Designing a minibinder against a GntR-family regulator

One leucine on this target is a good place to start, because the starting design grips it in two ways: a binder strand bonds to its backbone, and a binder helix lies against its side chain. The target is a transcriptional regulator of the GntR family, from Gemmiger formicilis, and the sequence shown may be one domain of it. The binder is a minibinder of 64 residues. These structures and binding effects are computed; nobody has measured them.

Target sequence: MRGIGTVINRDVVNLARRMDQKFEFTQMIRARGMQPNSDDLRVSRHTADADAAQALNISLDTPVYYICRRVLADNTPVLFSTDIVPCSLFGTTRTDGIDFTRPIFNILDEACGIQVSSTITHLRAAMGDPAVRHALALQHDQALLELSETCYSRLCRPVLRCRTFYTDFF

Starting design: MIKIKYFFEFSNDGKSFYAMIRISTDDDGDLEAEIFFHFDGDDEEGRRMYFLILEAILSILINS

Folding the sequences together gives this model.
């Protein structure tokens, strides 16, 4: 074990022991005896906001798809996510036949021929903008955990920007 | 201020996965994480490691 390896090896063993588990927020919800659900899937098309433009290296004029959804524990929203994909990745193909309930990495592979091979991910405390707080039905000034992520193709091009907000349920 | 750095590498059947994880505190003393992942796009084990590591880091930050 190397010096970084001492701390990393303990955490690596814990992570390796979870390798056979799916990464699903439904498992975390069920472990607390609650029923997980998903709702409010929305796919909309408009121009990139400033964050998406910078992360995806595109102009503010660039059309993108916004793919939004919520996850609930019983009837309480606990997670709100937004996936942002440049429309150009789909070529001229209309998207009305695409099942956006599927994992976004699979959609990029199957519909666009793009395989995500690397990501840069940030996790931090954040309040969220009013739309996020409304989607999560927040009644208090609680802080959220924000996950923001930029995903890159094998050609080192940014192809997907993700932002996910988690309530203190988790 | 950086508190912990992890480096984590796995290779199977010529396919590679690695992660570089930095956990630090922001100016308010809250924990935050920056993570770089690399995996082969068609490697199911790499994708599972990606999600497992992400879940573990989320759990650490949520419980902090």
């Amino acid at each position: 074990m190397r010096g970084i390896g001492t701390v990393i090896n303990r955490d690596v063993v814990n992570l390796a022991r979870r390798m056979d588990q799916k990464f699903e927020f439904t498992q975390m919800i069920r472990a607390r005896g609650m029923q997980p659900n998903s709702d409010d899937l929305r796919v909309s098309r408009h121009t990139a906001d400033a964050d998406a433009a910078q992360a995806l290296n595109i102009s503010l004029d660039t059309p993108v798809y916004y793919i939004c959804r919520r996850v609930l524990a019983d009837n309480t929203p606990v997670l709100f996510s937004t996936d942002i994909v440049p429309c150009s990745l789909f070529g001229t193909t209309r998207t009305d036949g695409i099942d956006f309930t599927r994992p976004i990495f699979n959609i990029l592979d199957e519909a666009c021929g793009i395989q995500v091979s690397s990501t840069i991910t940030h996790l931090r405390a954040a309040m969220g903008d009013p739309a996020v707080r409304h989607a999560l039905a927040l009644q208090h000034d609680q802080a959220l955990l924000e996950l923001s992520e930029t995903c890159y193709s094998r050609l080192c091009r940014p192809v997907l920007r993700c932002r996910t907000f988690y309530t203190d349920f988790f | 201020m950086i508190k912990i750095k992890y480096f984590f590498e796995f290779s199977n059947d010529g396919k590679s996965f690695y992660a570089m994880i930095r956990i630090s505190t922001d100016d308010d003393g809250d924990l935050e994480a920056e993570i770089f992942f690399h995996f082969d796009g068609d490697d199911e084990e790499g994708r599972r490691m990606y999600f497992l590591i992400l879940e573990a880091i989320l759990s650490i930050l949520i419980n902090s």

The leucine is Leu123 of the target. It sits in a strand that runs through Ser117, Thr119 and Thr121, and the binder's third strand lines up beside it. Backbone hydrogen bonds join the binder's Ala33 to Leu123, Ile35 to Thr121, Phe37 to Thr119 and Phe39 to Ser117. Behind that strand, the binder's first helix lays Leu58 and Leu61 against Leu123, while other helix residues reach Met19, Phe23, Phe25, Phe105, Leu145 and Leu147 of the target. Much of the surface is greasy, but charges are scattered through it: Arg18, Arg124 and Glu149 all lie within the binder's reach.

Each round below makes one or more replacements in the best design so far, called the working design. A replacement is carried forward only if the prediction improves.

1. The first round puts histidine in place of Phe36 and tyrosine in place of His38, both on the binder's third strand, and leucine in place of Phe51 on the helix. The new version comes out behind in the prediction, so the starting design remains the working design. Phe36 originally lies against the target's Ser118, whereas the histidine touches Ile120. His38 uses its side chain to hydrogen-bond to the backbone of Ser117; the tyrosine rests on Ser118 without that bond. Position 51 has no steady contact either way. The binder also shifts its placement, and Leu61 loses Leu145. The missing hydrogen bond at position 38 may be part of the cost, but three replacements came together and cannot be separated.

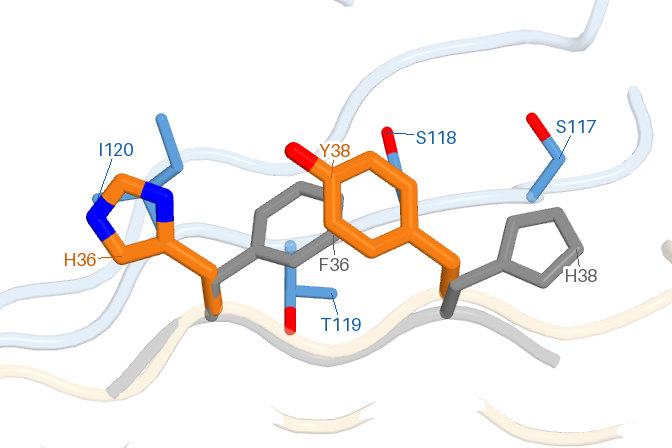
Round 1: histidine in place of Phe36 and tyrosine in place of His38, with old side chains gray, new ones orange, and the target's Ser117, Ser118, Thr119 and Ile120 blue. Here and below, any dashes link polar atoms that lie close in one sampled model; the text counts only contacts that most of the models share.

2. Two helix positions change next: lysine in place of Met49 and phenylalanine in place of Glu55. Predicted binding is far weaker, and neither replacement is kept. In the working design, Met49 lies against the target's Met19, while Glu55 forms a salt bridge with Arg18 and touches Phe23. The model finds no reliable placement for the altered binder, so its new contacts cannot be read. Lysine's charge is a poor match for greasy Met19, which may contribute, but the round does not show which replacement does the damage.

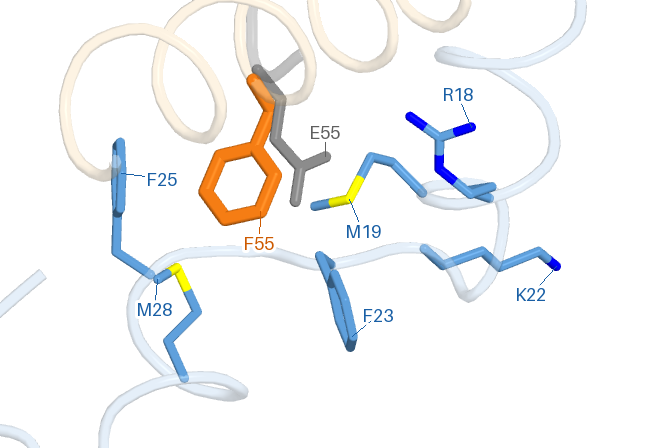
Round 2: phenylalanine in place of Glu55, shown with the target's Arg18, Met19, Lys22, Phe23, Phe25 and Met28.

3. Here a single helix residue changes, with lysine in place of Tyr50. It comes out ahead in the prediction, and Lys50 joins the working design. Tyr50 touches the target's Phe105 and Thr119 and hydrogen-bonds to Glu149. Lys50 gives up Phe105, keeps Thr119 and forms a salt bridge with Glu149. Nearby, Ile35 and Phe37 gain contact with Thr121, while Leu58 loses Leu147. The likely reason for the gain is charge: a positive side chain suits a negative glutamate.

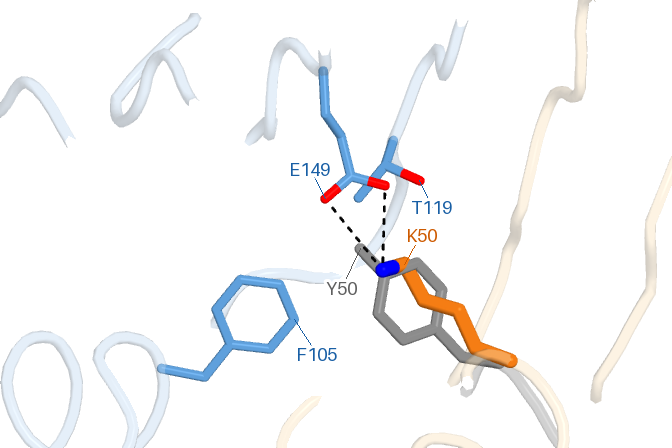
Round 3: lysine in place of Tyr50, shown with the target's Phe105, Thr119 and Glu149.

4. Tryptophan in place of Phe39, at the end of the binder's third strand, is paired with lysine in place of Arg47, at the start of the helix. Predicted binding is stronger again, and both replacements are carried forward. Phe39 already touches the target's Phe105, Val116, Ser117 and Thr119. Trp39 keeps all of these and the backbone bond to Ser117, reaches Ser118 as well, and adds a hydrogen bond from its side chain to the backbone of Val116. At position 47, arginine and lysine both rest on Phe105. Phe51 now touches Phe105 too, and Leu58 regains Leu147 but gives up Leu145, while Phe37 lets go of Thr121. Tryptophan's larger ring system, which can also hydrogen-bond, plausibly helps, though the pair was not tested separately.

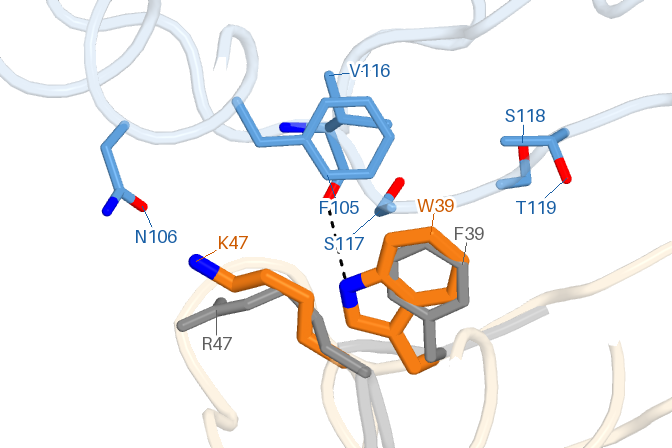
Round 4: tryptophan in place of Phe39 and lysine in place of Arg47, shown with the target's Phe105, Asn106, Val116, Ser117, Ser118 and Thr119.

5. This round combines leucine in place of Phe37, on the third strand, with isoleucine in place of Glu55, on the helix. The result comes out behind in the prediction, and the working design stays as it was. Leu37 keeps the backbone bond to the target's Thr119. Glu55 now touches only Phe23, and Ile55 adds Phe25 and Met28. Elsewhere, His38 gains Ser118 and Lys50 gains Phe105, while Phe51 trades Phe105 for Phe23 and Leu58 loses Leu147. Position 55 has more greasy contact than before, so the contacts do not clearly explain the weaker prediction.

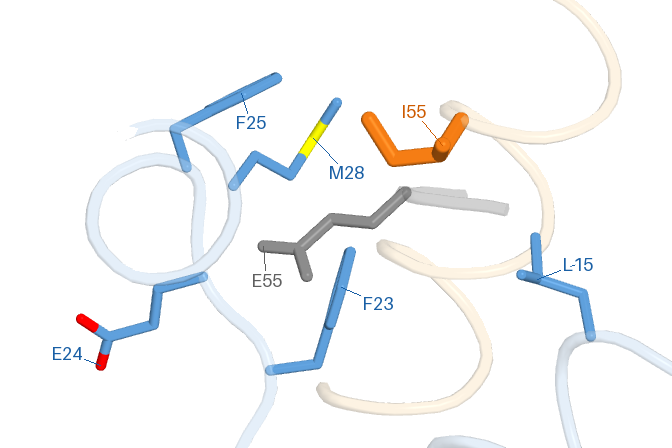
Round 5: isoleucine in place of Glu55, shown with the target's Leu15, Phe23, Glu24, Phe25 and Met28.

6. Three replacements fall in or near the loop between strand and helix: alanine in place of Gly41, asparagine in place of Asp42 and isoleucine in place of Arg48. Predicted binding is essentially unchanged, and none is carried forward. Gly41 only brushes the target's Gln115, Val116, Ser117 and Arg154; Ala41 sits more firmly on Gln115 and Arg154. Asp42 grazes Gln115 and Arg154, and Asn42 settles on Gln115. Position 48 has no steady contact before or after. The binder shifts, and Phe51 loses Phe105. Small changes at an edge that was lightly held to begin with may simply matter little.

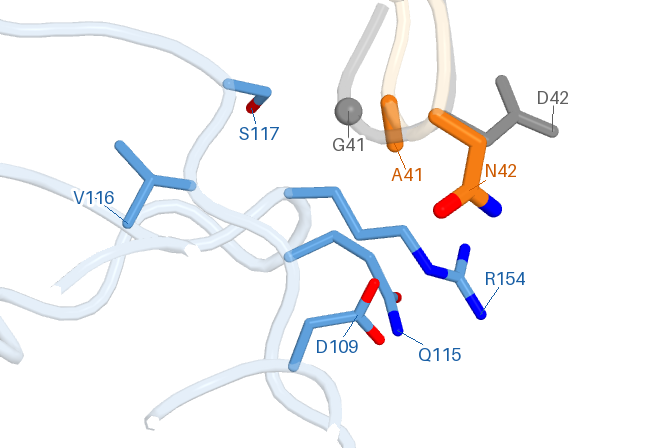
Round 6: alanine in place of Gly41 and asparagine in place of Asp42, shown with the target's Asp109, Gln115, Val116, Ser117 and Arg154.

7. On the third strand, methionine takes the place of Glu34. The prediction shows no real difference, so Glu34 stays. The glutamate makes only slight contact with the target's Thr121, whereas the methionine lies against His122. Glu32 gains a hydrogen bond to His122, and Phe51 loses Phe105. The position seems to accept either a charged or a greasy side chain, perhaps because the original one was contributing little.

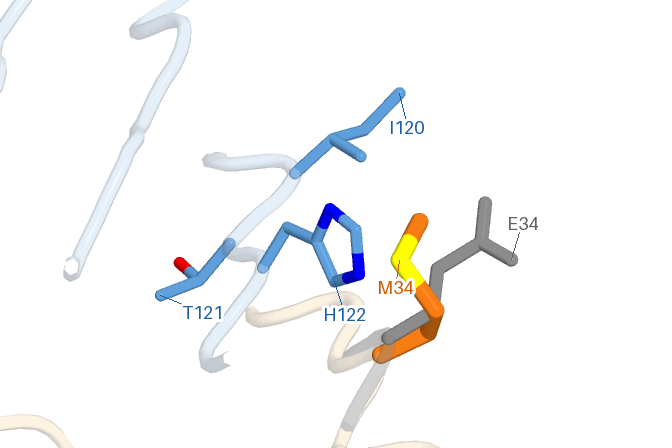
Round 7: methionine in place of Glu34, shown with the target's Ile120, Thr121 and His122.

8. The same strand now takes isoleucine in place of Asp30 and proline in place of Glu34. Predicted binding is far weaker, and both replacements are dropped. Asp30 had been resting on the target's Ala125, and Glu34 just reaching Thr121. No dependable placement emerges for the new version, so its contacts are unknown. Proline is a poor fit for a strand because its backbone lacks the usual hydrogen for bonding, which is a likely cause, although the isoleucine came along with it.

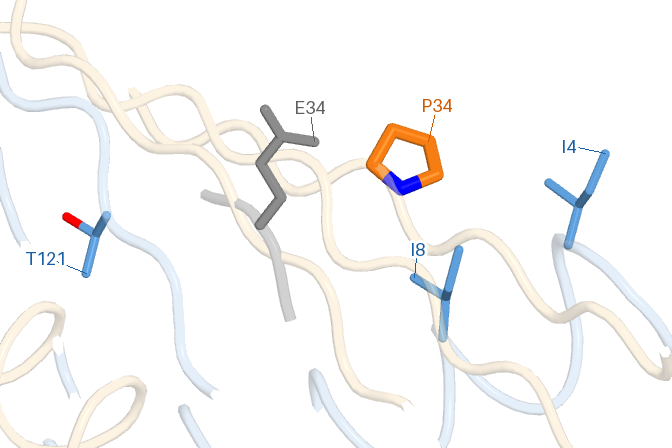
Round 8: proline in place of Glu34, laid onto the earlier design's pose, with the target's Ile4, Ile8 and Thr121.

9. Arginine in place of Gly41, in the loop, is tried with leucine in place of Glu55, on the helix. The combination comes out behind in the prediction, and the working design does not change. Gly41 made light contact with the target's Gln115, Val116, Ser117 and Arg154; Arg41 lies against Arg154 and hydrogen-bonds to it through its own backbone. Position 55 moves from Phe23 to Phe25. The binder shifts as well: Asp30 loses Ala125, Ala33 loses its side-chain contact with Leu123, and Phe51 swaps Phe105 for Glu24, while Leu58 gains Leu145. Two positive arginines side by side may be unfavorable, but the leucine's share is unknown.

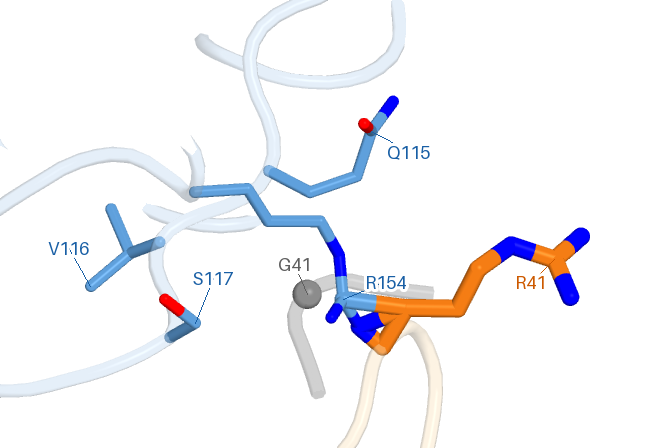
Round 9: arginine in place of Gly41, shown with the target's Gln115, Val116, Ser117 and Arg154.

10. Leucine in place of Phe36, on the strand, joins lysine in place of Met49 and glutamate in place of Ile53, both on the helix. Predicted binding drops by a large margin, and nothing is kept. Phe36 had been lying on the target's Ser118, with Met49 lightly touching Met19 and Ile53 lightly touching Leu15. The model again gives no trustworthy placement, so the new contacts stay hidden. Two of the three replacements bring charge close to greasy target residues, a plausible source of trouble that this round cannot pin to either one.

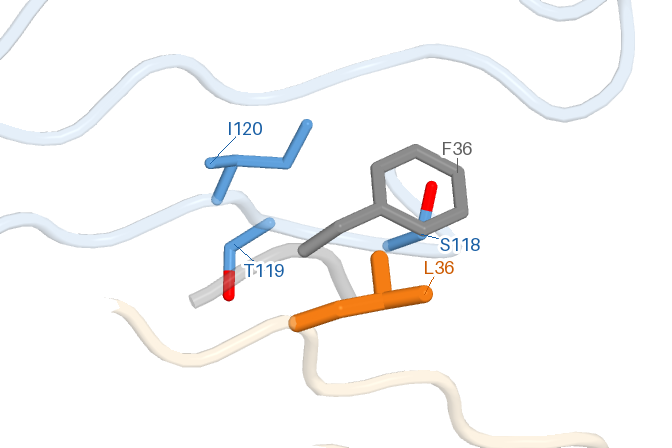
Round 10: leucine in place of Phe36, shown with the target's Ser118, Thr119 and Ile120.

11. Serine replaces Glu32 on the third strand. The prediction barely registers it, and Glu32 remains. Both side chains rest on the target's Arg124. A glutamate beside an arginine looks like a useful pairing of charges, yet losing it costs nothing visible, so that attraction is probably minor here.

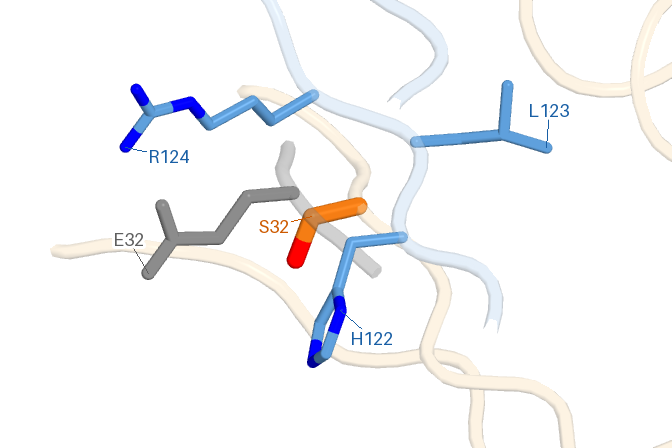
Round 11: serine in place of Glu32, shown with the target's His122, Leu123 and Arg124.

12. Attention moves to the binder's first strand, with histidine in place of Tyr6. Predicted binding holds level, and the tyrosine is retained. Tyr6 touches the target's Ile8 and Val12; His6 has no steady contact with the target. Since those contacts vanish without a visible penalty, they probably add little.

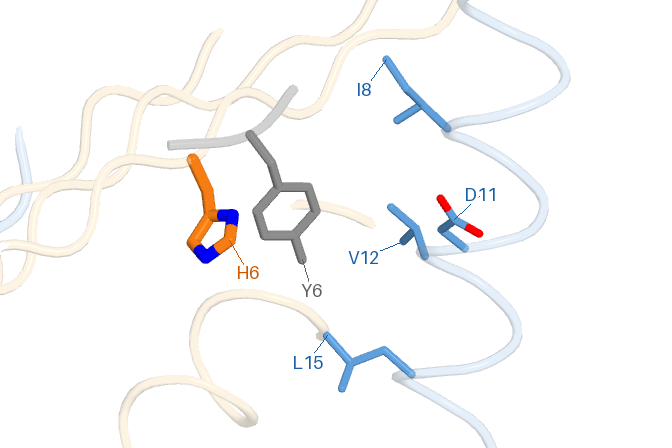
Round 12: histidine in place of Tyr6, shown with the target's Ile8, Asp11, Val12 and Leu15.

13. This round brings tyrosine in place of Lys3, in a loop, lysine in place of Phe36, on the third strand, and phenylalanine in place of Ile53, on the helix. It comes out far behind in the prediction, and the working design stands. Position 3 has no steady contact in either version. Phe36 leaves the target's Ser118 and Lys36 touches Ile120, while Phe53 presses on Leu15, which Ile53 only skimmed. With the binder shifted, His38 gains Ser118, Asp43 forms a salt bridge with Arg154 and Lys47 hydrogen-bonds to Asn106. In exchange, Phe51 loses Phe105, and Leu58 loses both Leu147 and Tyr166. The loss of greasy contact around Leu58 may outweigh the new polar contacts, but no single replacement can be blamed.

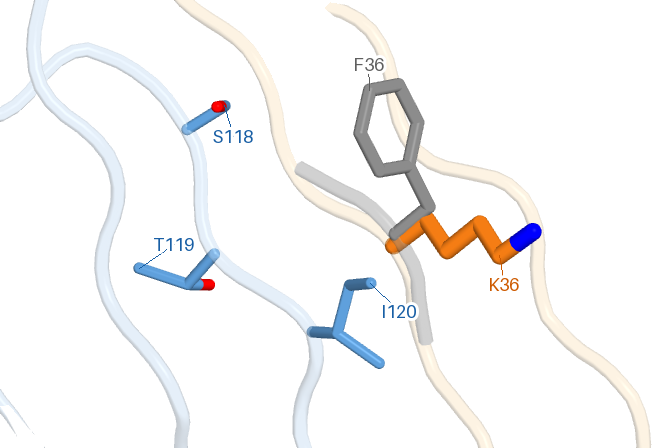
Round 13: lysine in place of Phe36, shown with the target's Ser118, Thr119 and Ile120.

14. Three charged residues go in together: lysine in place of Asn12, on the first strand, lysine in place of Asp30, on the third, and glutamate in place of Leu52, on the helix. The trio comes out ahead in the prediction, and all three enter the working design. Position 12 has no steady target contact before or after. Asp30 rests on the target's Ala125, while Lys30 only grazes Ala125 and Ala143. Leu52 skims Met19, Gln21 and Phe23, and Glu52 keeps just a faint touch on Met19. Direct contact shrinks if anything, so the contacts do not explain the gain, and the credit belongs to the set.

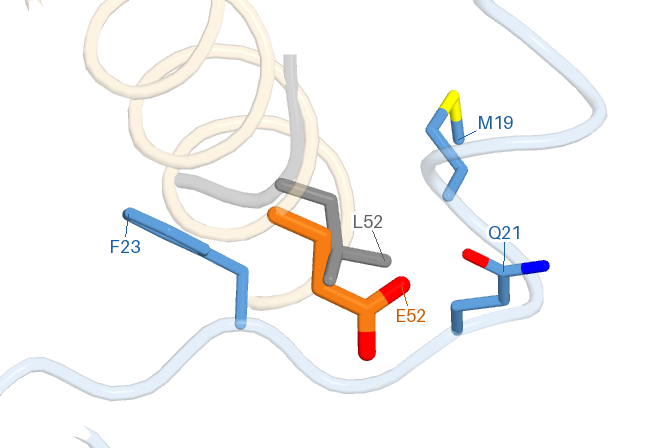
Round 14: glutamate in place of Leu52, shown with the target's Met19, Gln21 and Phe23.

15. Isoleucine takes the place of Leu54 on the helix. Predicted binding is weaker, and Leu54 stays. Both side chains lie against the target's Leu147. Around them, Phe8 gains Met19, Phe37 gains Thr121 and Glu55 gains Phe25, but Phe51 loses Phe105 and Leu58 loses Leu147. The two residues match in size and greasiness and differ in shape, so a poorer fit is the likeliest explanation.

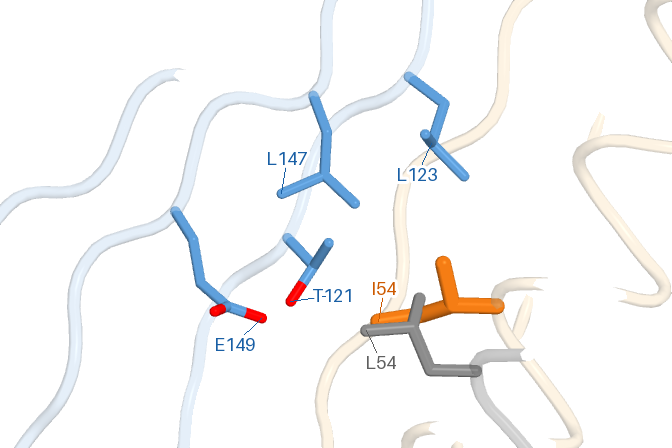
Round 15: isoleucine in place of Leu54, shown with the target's Thr121, Leu123, Leu147 and Glu149.

16. Phenylalanine in place of Glu55, seen earlier alongside a change at Met49, is now tried alone. The prediction comes out level, and Glu55 is kept. The glutamate touches the target's Phe23; the phenylalanine touches Phe23, Glu24 and Phe25. The extra aromatic contact may be offset by the loss of a charge near Arg18. The result also makes phenylalanine a less likely culprit for the heavy loss in round 2, though the working design has changed since then.

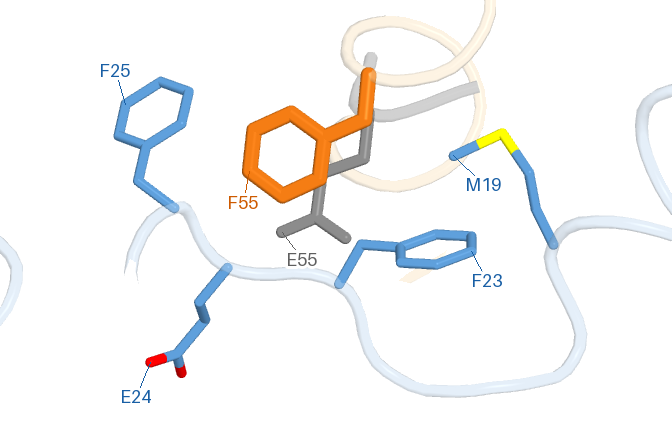
Round 16: phenylalanine in place of Glu55, shown with the target's Met19, Phe23, Glu24 and Phe25.

17. Tyrosine in place of Phe7, on the first strand, comes with lysine in place of Phe37, on the third, and glutamate in place of Ile57, on the helix. Predicted binding is far weaker, and all three are rejected. Phe7 had been touching the target's Gly5, Phe37 bonding through its backbone to Thr119, and Ile57 lying against Leu123. The model cannot place the altered binder with any certainty, so no new contacts can be described. A charged glutamate set against Leu123 is a reasonable suspect, but the three replacements remain entangled.

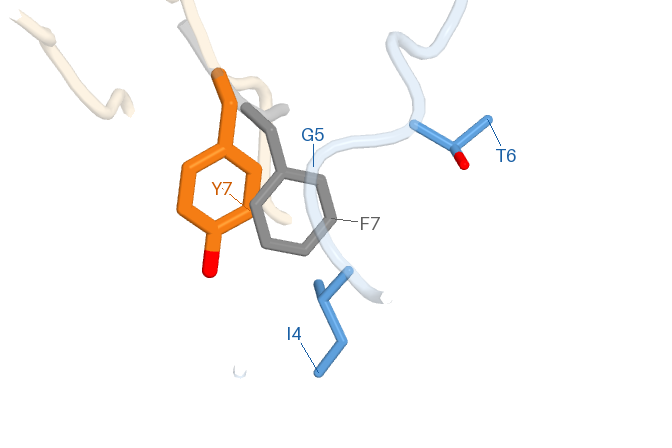
Round 17: tyrosine in place of Phe7, laid onto the earlier design's pose, with the target's Ile4, Gly5 and Thr6.

The best design overall is the one from round 14. It carries Lys12, Lys30, Trp39, Lys47, Lys50 and Glu52, and its predicted binding is far stronger than that of the starting design.

Final design: MIKIKYFFEFSKDGKSFYAMIRISTDDDGKLEAEIFFHWDGDDEEGKRMKFEILEAILSILINS

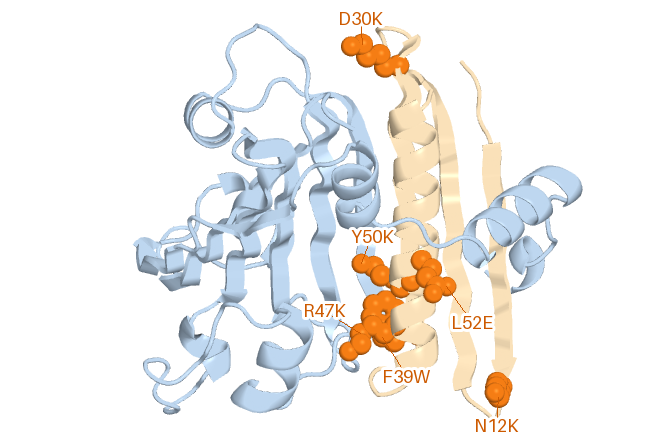
The whole final complex, with the target pale blue, the binder pale orange, and the side chains that differ from the starting design shown as orange spheres.

What does this target want from a binder? First, the predictions favor a strand laid along Ser117 to Leu123, with backbone bonds from binder positions 33, 35, 37 and 39. Proline at position 34 is best avoided, although it was tested only alongside another change. At position 39 a large aromatic suits the patch around Phe105 and Val116, and tryptophan is favored over phenylalanine, with the caution that Lys47 arrived in the same round. Position 36 is best left as phenylalanine: histidine, leucine and lysine all appeared in losing rounds, though never alone.

On the helix, the clearest lesson is position 50, where a positive side chain facing Glu149 is favored on its own evidence. Position 54 prefers leucine to isoleucine, also tested alone. Leu58, Leu61 and Ile62 supply greasy contact with Leu123, Leu145 and their neighbors, and were never varied. Charge at positions 49, 53 and 57, near Met19, Leu15 and Leu123, appeared only in rounds that lost heavily, so greasy residues look safer there, even if no single replacement is proven at fault.

Other positions are forgiving. Glu32 can become serine, Glu34 methionine, Tyr6 histidine and Glu55 phenylalanine with little predicted effect. Arginine at position 41, beside the target's Arg154, is a risk worth avoiding. The charged set at positions 12, 30 and 52 is favored only as a set, for reasons the contacts do not reveal. More contact is not always better: what the predictions reward most clearly is a side chain whose charge and shape match what it faces.